Designing a nanobody against Trafficking protein particle complex subunit 2-like protein

A phenylalanine juts from a helix of this target, offering a binder a greasy ring with acidic side chains nearby. The protein is Trafficking protein particle complex subunit 2-like protein from Rhabditomorpha, and the sequence may be one domain of it.

Target sequence: MLGVVGFFIYAKENSRLFDSVNPRYAQQLLEIEMFTFCSLDIVDEKSTKASEMFLGQLYNDQKWRSFGYITNTGVRMILVLDATSAASLKDQEIRLIFKRFHGHYCNTISNPFYEIGTPMQSKWLDEGINDLYSISE

Starting nanobody (VHH): QVKLEESGGGLVQAGRSLRLSCAASEHTWNAPFLGWFRQAPGKERESVAVISTSNDRTSYADSVKGRFTISRDNAKKTLYLQMNSLKPEDTAVYYCAAFDLRTKEWSSWGQGTQVTVSS

In silico complex, binder last:
Amino acid sequence: MLGVVGFFIYAKENSRLFDSVNPRYAQQLLEIEMFTFCSLDIVDEKSTKASEMFLGQLYNDQKWRSFGYITNTGVRMILVLDATSAASLKDQEIRLIFKRFHGHYCNTISNPFYEIGTPMQSKWLDEGINDLYSISE
Amino acid sequence: QVKLEESGGGLVQAGRSLRLSCAASEHTWNAPFLGWFRQAPGKERESVAVISTSNDRTSYADSVKGRFTISRDNAKKTLYLQMNSLKPEDTAVYYCAAFDLRTKEWSSWGQGTQVTVSS
Repeated sequence: MLGVVGFFIYAKENSRLFDSVNPRYAQQLLEIEMFTFCSLDIVDEKSTKASEMFLGQLYNDQKWRSFGYITNTGVRMILVLDATSAASLKDQEIRLIFKRFHGHYCNTISNPFYEIGTPMQSKWLDEGINDLYSISE
Repeated sequence: QVKLEESGGGLVQAGRSLRLSCAASEHTWNAPFLGWFRQAPGKERESVAVISTSNDRTSYADSVKGRFTISRDNAKKTLYLQMNSLKPEDTAVYYCAAFDLRTKEWSSWGQGTQVTVSS
């Protein structure tokens, strides 16, 4: 069973574009925010040496592990998993999750009424992450 | 210089209120999270309330939810803890702290301010 904690998208200047936290973790929102902030701090370090958009693991503690993805335009995506699920998944599986959500991001920014760099309201992102949460239950 | 400075503690009767203040330097004020912690005699320091400086989202320990409110005044660079309906178990030294992203730990601890709640 896949324990997905949340999924987050940030602009290259680290402003928030999208965040979703699995309702199972609703009582830990600020702790998750702190964890993702620590994760985001690591993206720049890893991206300077990266040969691909998938950055691998960013940050971990006893409860959670985060994985990163950076687009050619500098948009940062962070997936947070519980530690058990993170240990059981292969990198290829995590890459596929990021590729799917990168596609949803692209569909969202293709809307001519969307203002690039602003917070997103995206049916594709919402439905995609909610499907992922349903699988993890 | 980089430390936070707590004030406002004292002796107070159960059921009453008290407001703590935490003065911050400009550098410490720019931390991504600020928080209040407490340590009772013989116990480990525990988190009481935390606030995100980017969006003012807050988190509270279960034992203080509904009674305590964390807030901040950006112009004064001051963090507050409003403590209502105080109980004897709230007796502790209260500390404020700032989250240090480089170390990923709470830091800039002050000397603390004693809060004593009599029954």

Structures and binding outcomes here are computed, not measured, with a model scoring each interface. Numbering runs sequentially along each chain, without an antibody scheme.

That phenylalanine is F37. With the target's L29, L30, M34 and C38, it forms a nonpolar strip bordered by E31, E33 and D41. The nanobody's CDR1 meets the middle, CDR2 covers the L30 end, and CDR3 reaches toward D41. Each variant is built on the best design so far, the incumbent, and compared with it.

1. Q: What does S to E at position 54 do? A: The variant is predicted to bind better and becomes the incumbent. In CDR2, the serine only grazes the target's E33, while the glutamate forms a salt bridge with R16 on a target loop. That pairing apparently outweighs having another negative charge near E33.

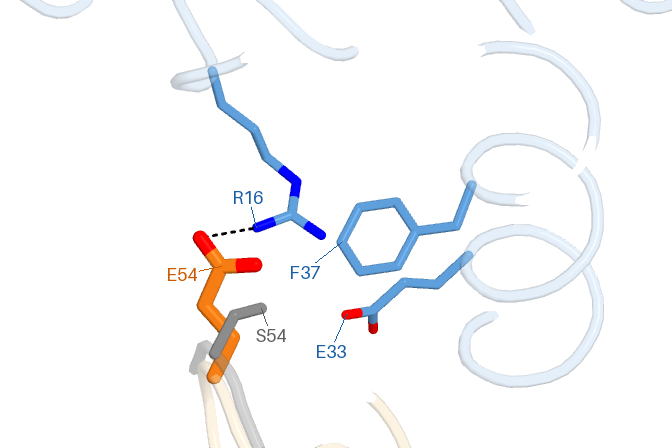
S to E at position 54 beside target R16, E33 and F37, with the old side chain gray, the new one orange and target residues blue. Throughout, dashed lines are the polar contacts of just the one model drawn; some don't hold up in repeat predictions, and the text doesn't count them.

2. Q: What about F to Y at position 33, S to G at position 52 and R to V at position 57? A: This variant is far inferior by the score and is dropped. The model cannot place it reliably. The incumbent's F33 rests against target E33, M34 and F37, while its S52 and R57 both bond to E33. Removing two polar partners of that acid may hurt, but no edit is isolated.

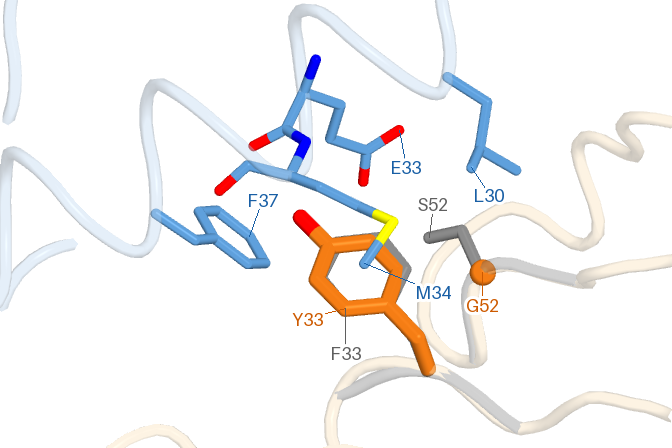
F to Y at position 33 and S to G at position 52, laid onto the earlier pose, with target L30, E33, M34 and F37.

3. Q: How does E to D at position 54 compare? A: It is expected to be a weaker binder, so glutamate stays. Aspartate also pairs with target R16 and lies near E33, leaving the contacts uninformative. Perhaps the shorter side chain meets the arginine at a poorer angle.

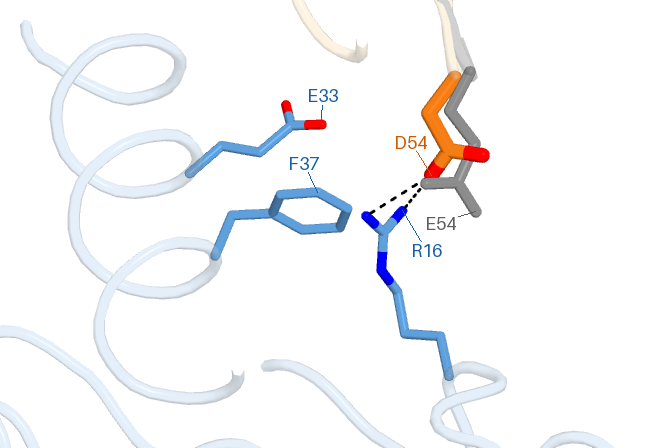
E to D at position 54, with target R16, E33 and F37.

4. Q: What follows from P to L at position 32, V to Y at position 50 and N to R at position 55? A: The score is about level, and the incumbent remains. Leucine contacts target F37 as proline does, and tyrosine adds M34 to valine's contact with L30. Arginine trades a hydrogen bond to target E33 for a salt bridge with D19, but lies against the similarly charged R16. Gains and costs may cancel.

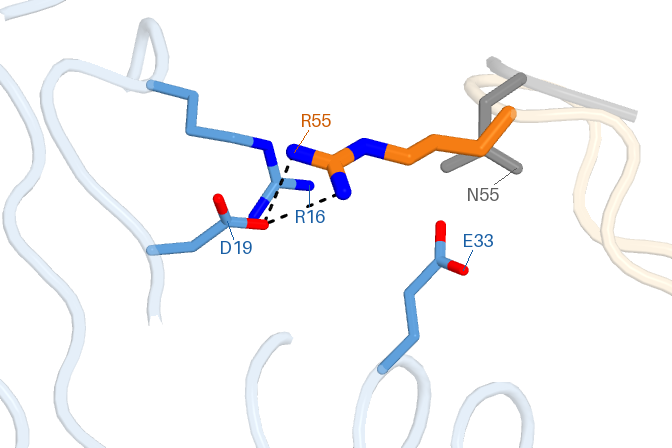
N to R at position 55, with target R16, D19 and E33.

5. Q: And P to L at position 32 with V to P at position 50? A: The calculation favors this pair, and both edits carry forward. Their partners are unchanged: the binder's L32 meets target F37, and its P50 meets L30. A snugger nonpolar fit is plausible, though the contacts neither explain the gain nor divide the credit.

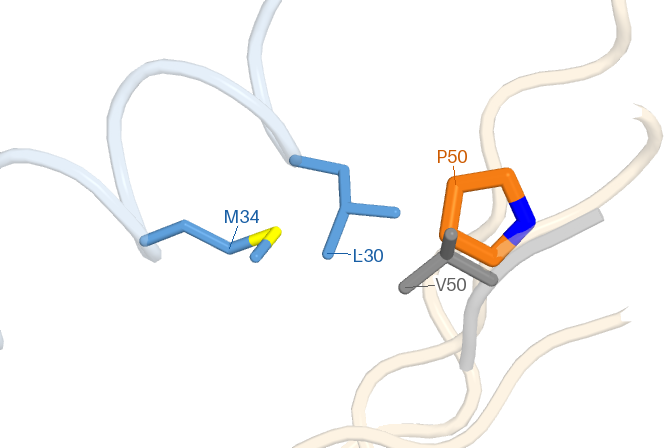
V to P at position 50, with target L30 and M34.

6. Q: What happens with P to G at position 50 and T to K at position 58? A: By the model, the variant is much less likely to bind, and it is discarded. Glycine has no side chain and all but loses proline's contact with target L30. Lysine, like threonine, only brushes that leucine, so suspicion falls on position 50.

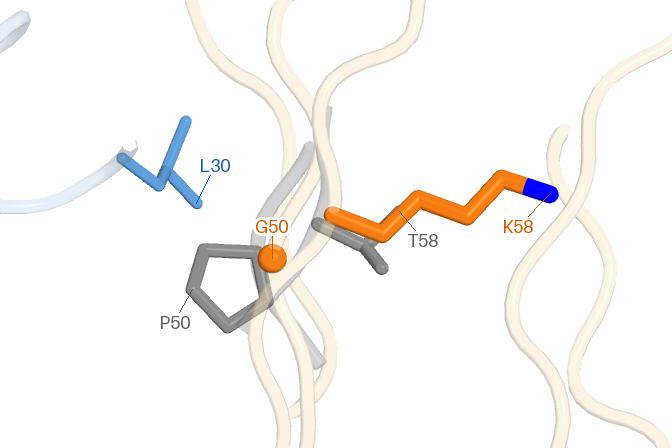
P to G at position 50 and T to K at position 58, with target L30.

7. Q: How do E to I at position 54 and L to R at position 101 fare? A: Predicted binding is far worse, and neither edit is kept. No trustworthy pose emerges. Isoleucine cannot form the salt bridge with target R16, and arginine puts a charge where the leucine of CDR3 nestles against F37, C38 and D41. Either could be responsible.

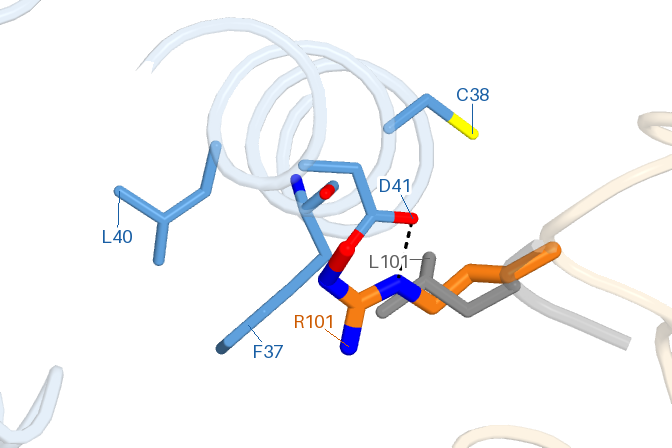
L to R at position 101, with target F37, C38, L40 and D41.

8. Q: What does L to V at position 101 do alone? A: The variant is expected to bind about as well, and the incumbent holds. The shorter valine only skims target F37, C38 and D41, and the binder's K104 loses touch with I42. Close packing here appears dispensable.

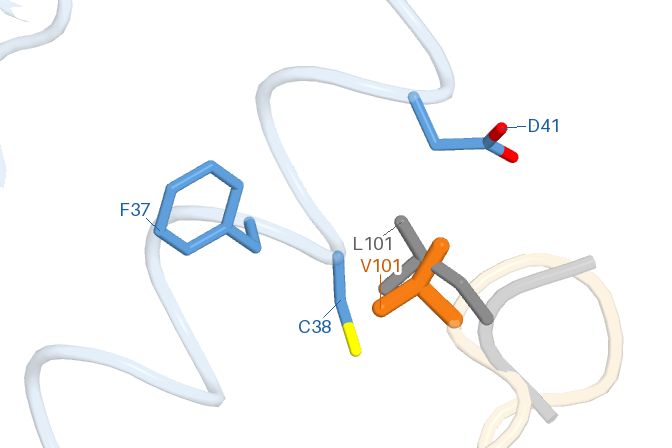
L to V at position 101, with target F37, C38 and D41.

9. Q: What comes of L to F at position 32, P to R at position 50 and R to H at position 57? A: The calculation strongly disfavors the set, which is dropped. Phenylalanine keeps the contact with target F37, and the new arginine touches L30 and pairs with E31. Histidine, however, retains only L29, giving up L30 and the salt bridge with E33. The binder's F33 also leaves L30, which it contacts in the incumbent. The new bridge seemingly cannot offset these losses.

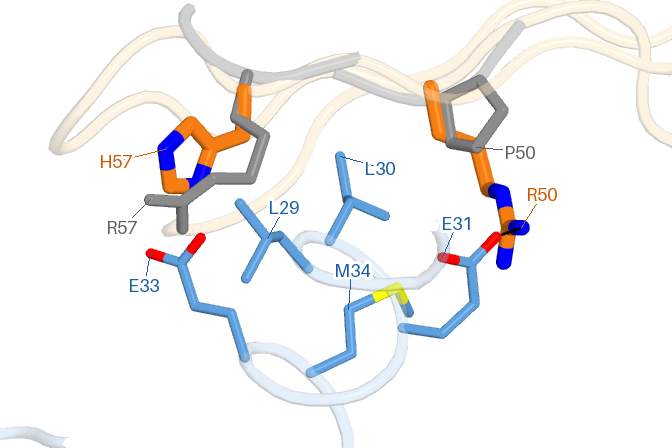
R to H at position 57 and P to R at position 50, with target L29, L30, E31, E33 and M34.

10. Q: What about P to G at position 50 by itself? A: This is expected to be a much weaker binder, so proline stays. Contact with target L30 again fades, and this edit alone suffices for a drop like variant 6's. Glycine probably leaves a gap beside the leucine and may loosen the backbone.

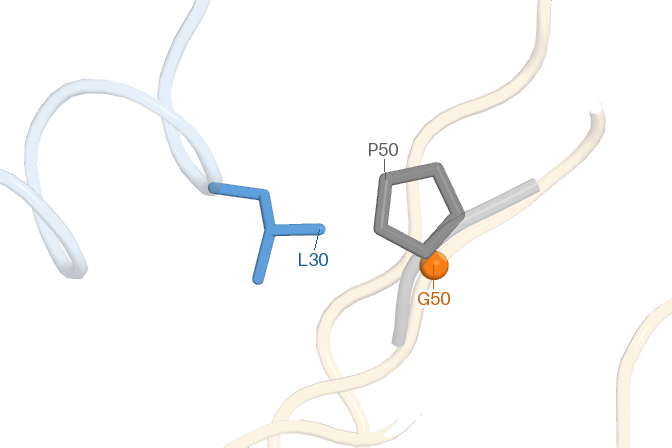
P to G at position 50, with target L30.

11. Q: How does the design respond to R to Y at position 57 and L to V at position 101? A: The calculation has no real preference, leaving the incumbent in place. Tyrosine loses the salt bridge but lies against target L29, L30 and E33. Valine contacts only D41, which the binder's R102 now also reaches, while K104 releases I42. Covering this patch may matter more at position 57 than carrying a charge.

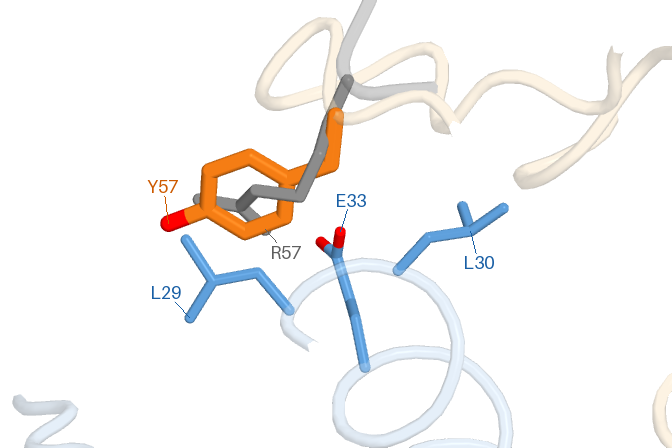
R to Y at position 57, with target L29, L30 and E33.

12. Q: What is the effect of P to L at position 50, S to A at position 52 and L to F at position 101? A: The variant scores as far inferior and is set aside. Leucine still meets target L30, and phenylalanine keeps F37 and C38 but not D41. Alanine lacks the hydroxyl that hydrogen-bonds to E33. That loss is a plausible cause, as is crowding by the larger residues.

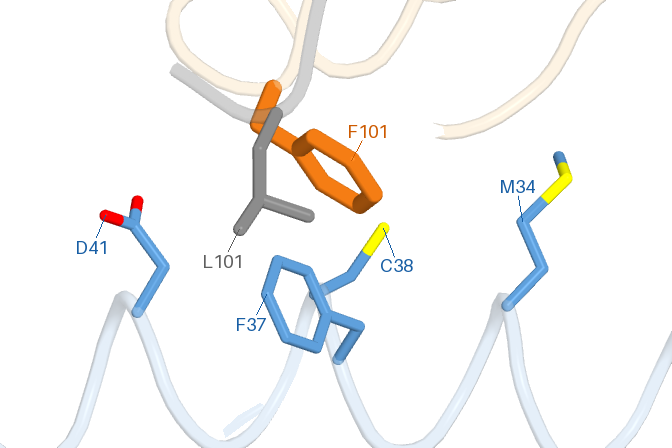
L to F at position 101, with target M34, F37, C38 and D41.

13. Q: Where does T to L at position 58 lead? A: The variant is predicted to bind worse, and threonine is retained. Both side chains make only glancing contact with target L30, so the contacts offer no explanation. Threonine may simply suit the local backbone better.

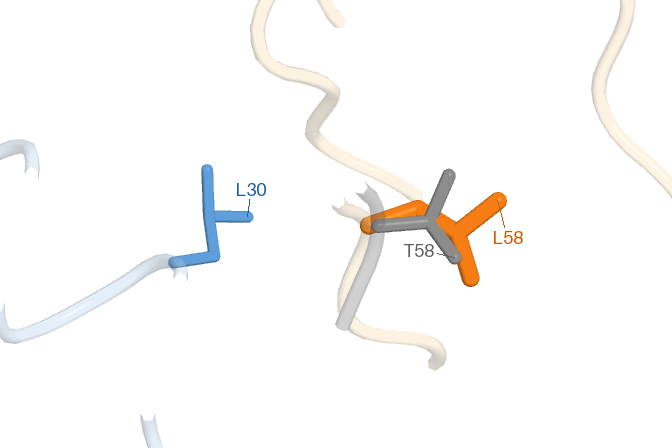
T to L at position 58, with target L30.

14. Q: What does F to V at position 33 do? A: It makes binding much less likely, by the model, and is rejected. The binder's phenylalanine spans target L30, E33, M34 and F37, whereas valine reaches only the last two. The broad ring apparently fills the centre of the interface as a small side chain cannot.

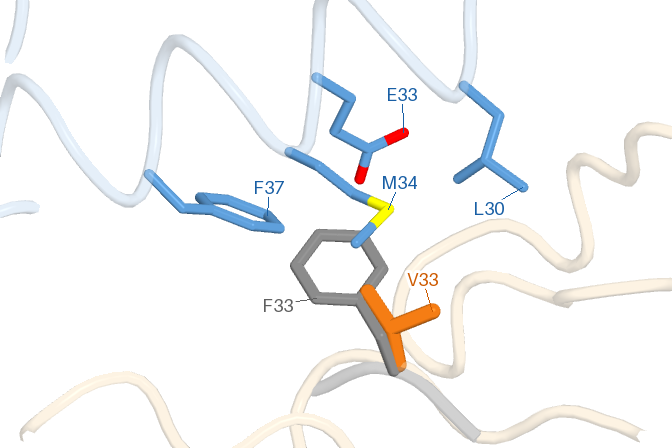
F to V at position 33, with target L30, E33, M34 and F37.

15. Q: What about N to L at position 55, D to G at position 56 and L to V at position 101? A: This variant is superior by the score and takes over as incumbent. Leucine exchanges the hydrogen bond to target E33 for packing against R16. Position 56 has no lasting contact either way, but the binder's R57 gains a salt bridge with D19, despite nearing R16. Valine contacts F37, C38 and D41 here, while the binder's K104 loses I42 and its bridge to D41. Since valine alone is neutral, the CDR2 edits are the likelier source of the gain.

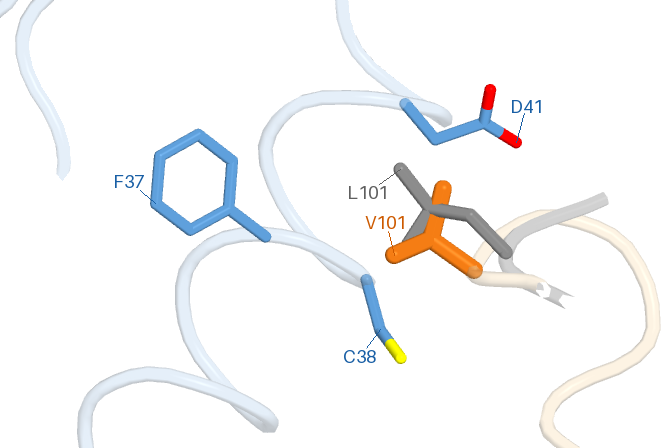
L to V at position 101, with target F37, C38 and D41.

16. Q: How do F to W at position 99 and K to P at position 104 turn out? A: The pair is heavily disfavored by the calculation and is not adopted. Tryptophan keeps phenylalanine's partners, target M34 and C38. Proline loses lysine's contact with Y59 and scarcely reaches C38, and the binder's V101 slips off F37 and D41. Either added bulk or a constrained backbone could be displacing CDR3.

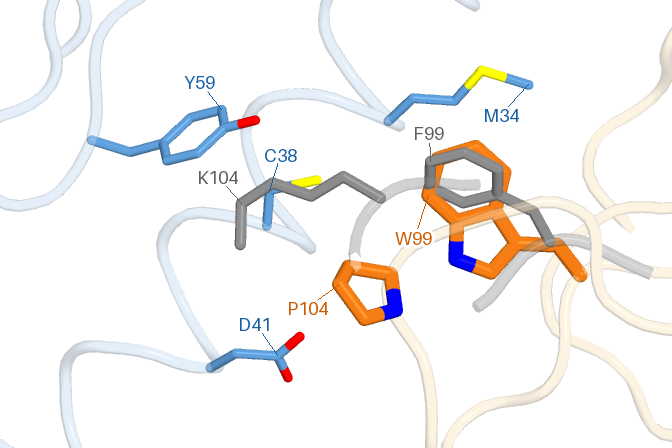
F to W at position 99 and K to P at position 104, with target M34, C38, D41 and Y59.

The best design overall is variant 15, carrying L32, P50, E54, L55, G56 and V101. It is predicted to bind far better than the start, with a confidently modelled interface.

Final sequence: QVKLEESGGGLVQAGRSLRLSCAASEHTWNALFLGWFRQAPGKERESVAPISTELGRTSYADSVKGRFTISRDNAKKTLYLQMNSLKPEDTAVYYCAAFDVRTKEWSSWGQGTQVTVSS

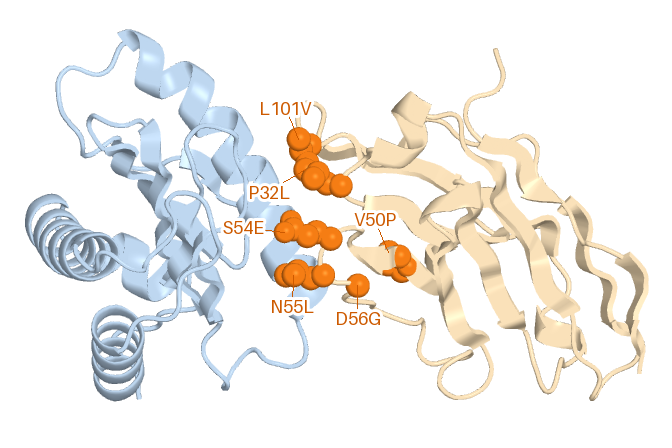
The final complex, with the target pale blue, the binder pale orange and side chains that differ from the start as orange spheres.

So what does this target want? The predictions favor nonpolar cover along its helix: the binder's F33 ring in the centre, L32 against F37, and P50 against L30. In CDR3, the favored design keeps F99 and W106 on target M34, K104 on C38 and Y59, and a modest aliphatic residue at position 101, where leucine and valine score alike.

Around that core, the calculations favor glutamate at binder position 54 for target R16, with L55 alongside and G56 next in the loop. The binder's S52 and S59 supply hydrogen bonds to E33 and E31. Position 57 appears to need a large side chain covering L29, L30 and E33, either arginine or tyrosine.

The clearest things to avoid, by the model, are valine at binder position 33 and glycine at 50, followed by aspartate at 54 and leucine at 58. Removing the hydroxyl at 52, putting arginine or phenylalanine at 101, and combining W99 with P104 also look risky, though that evidence comes only from grouped edits.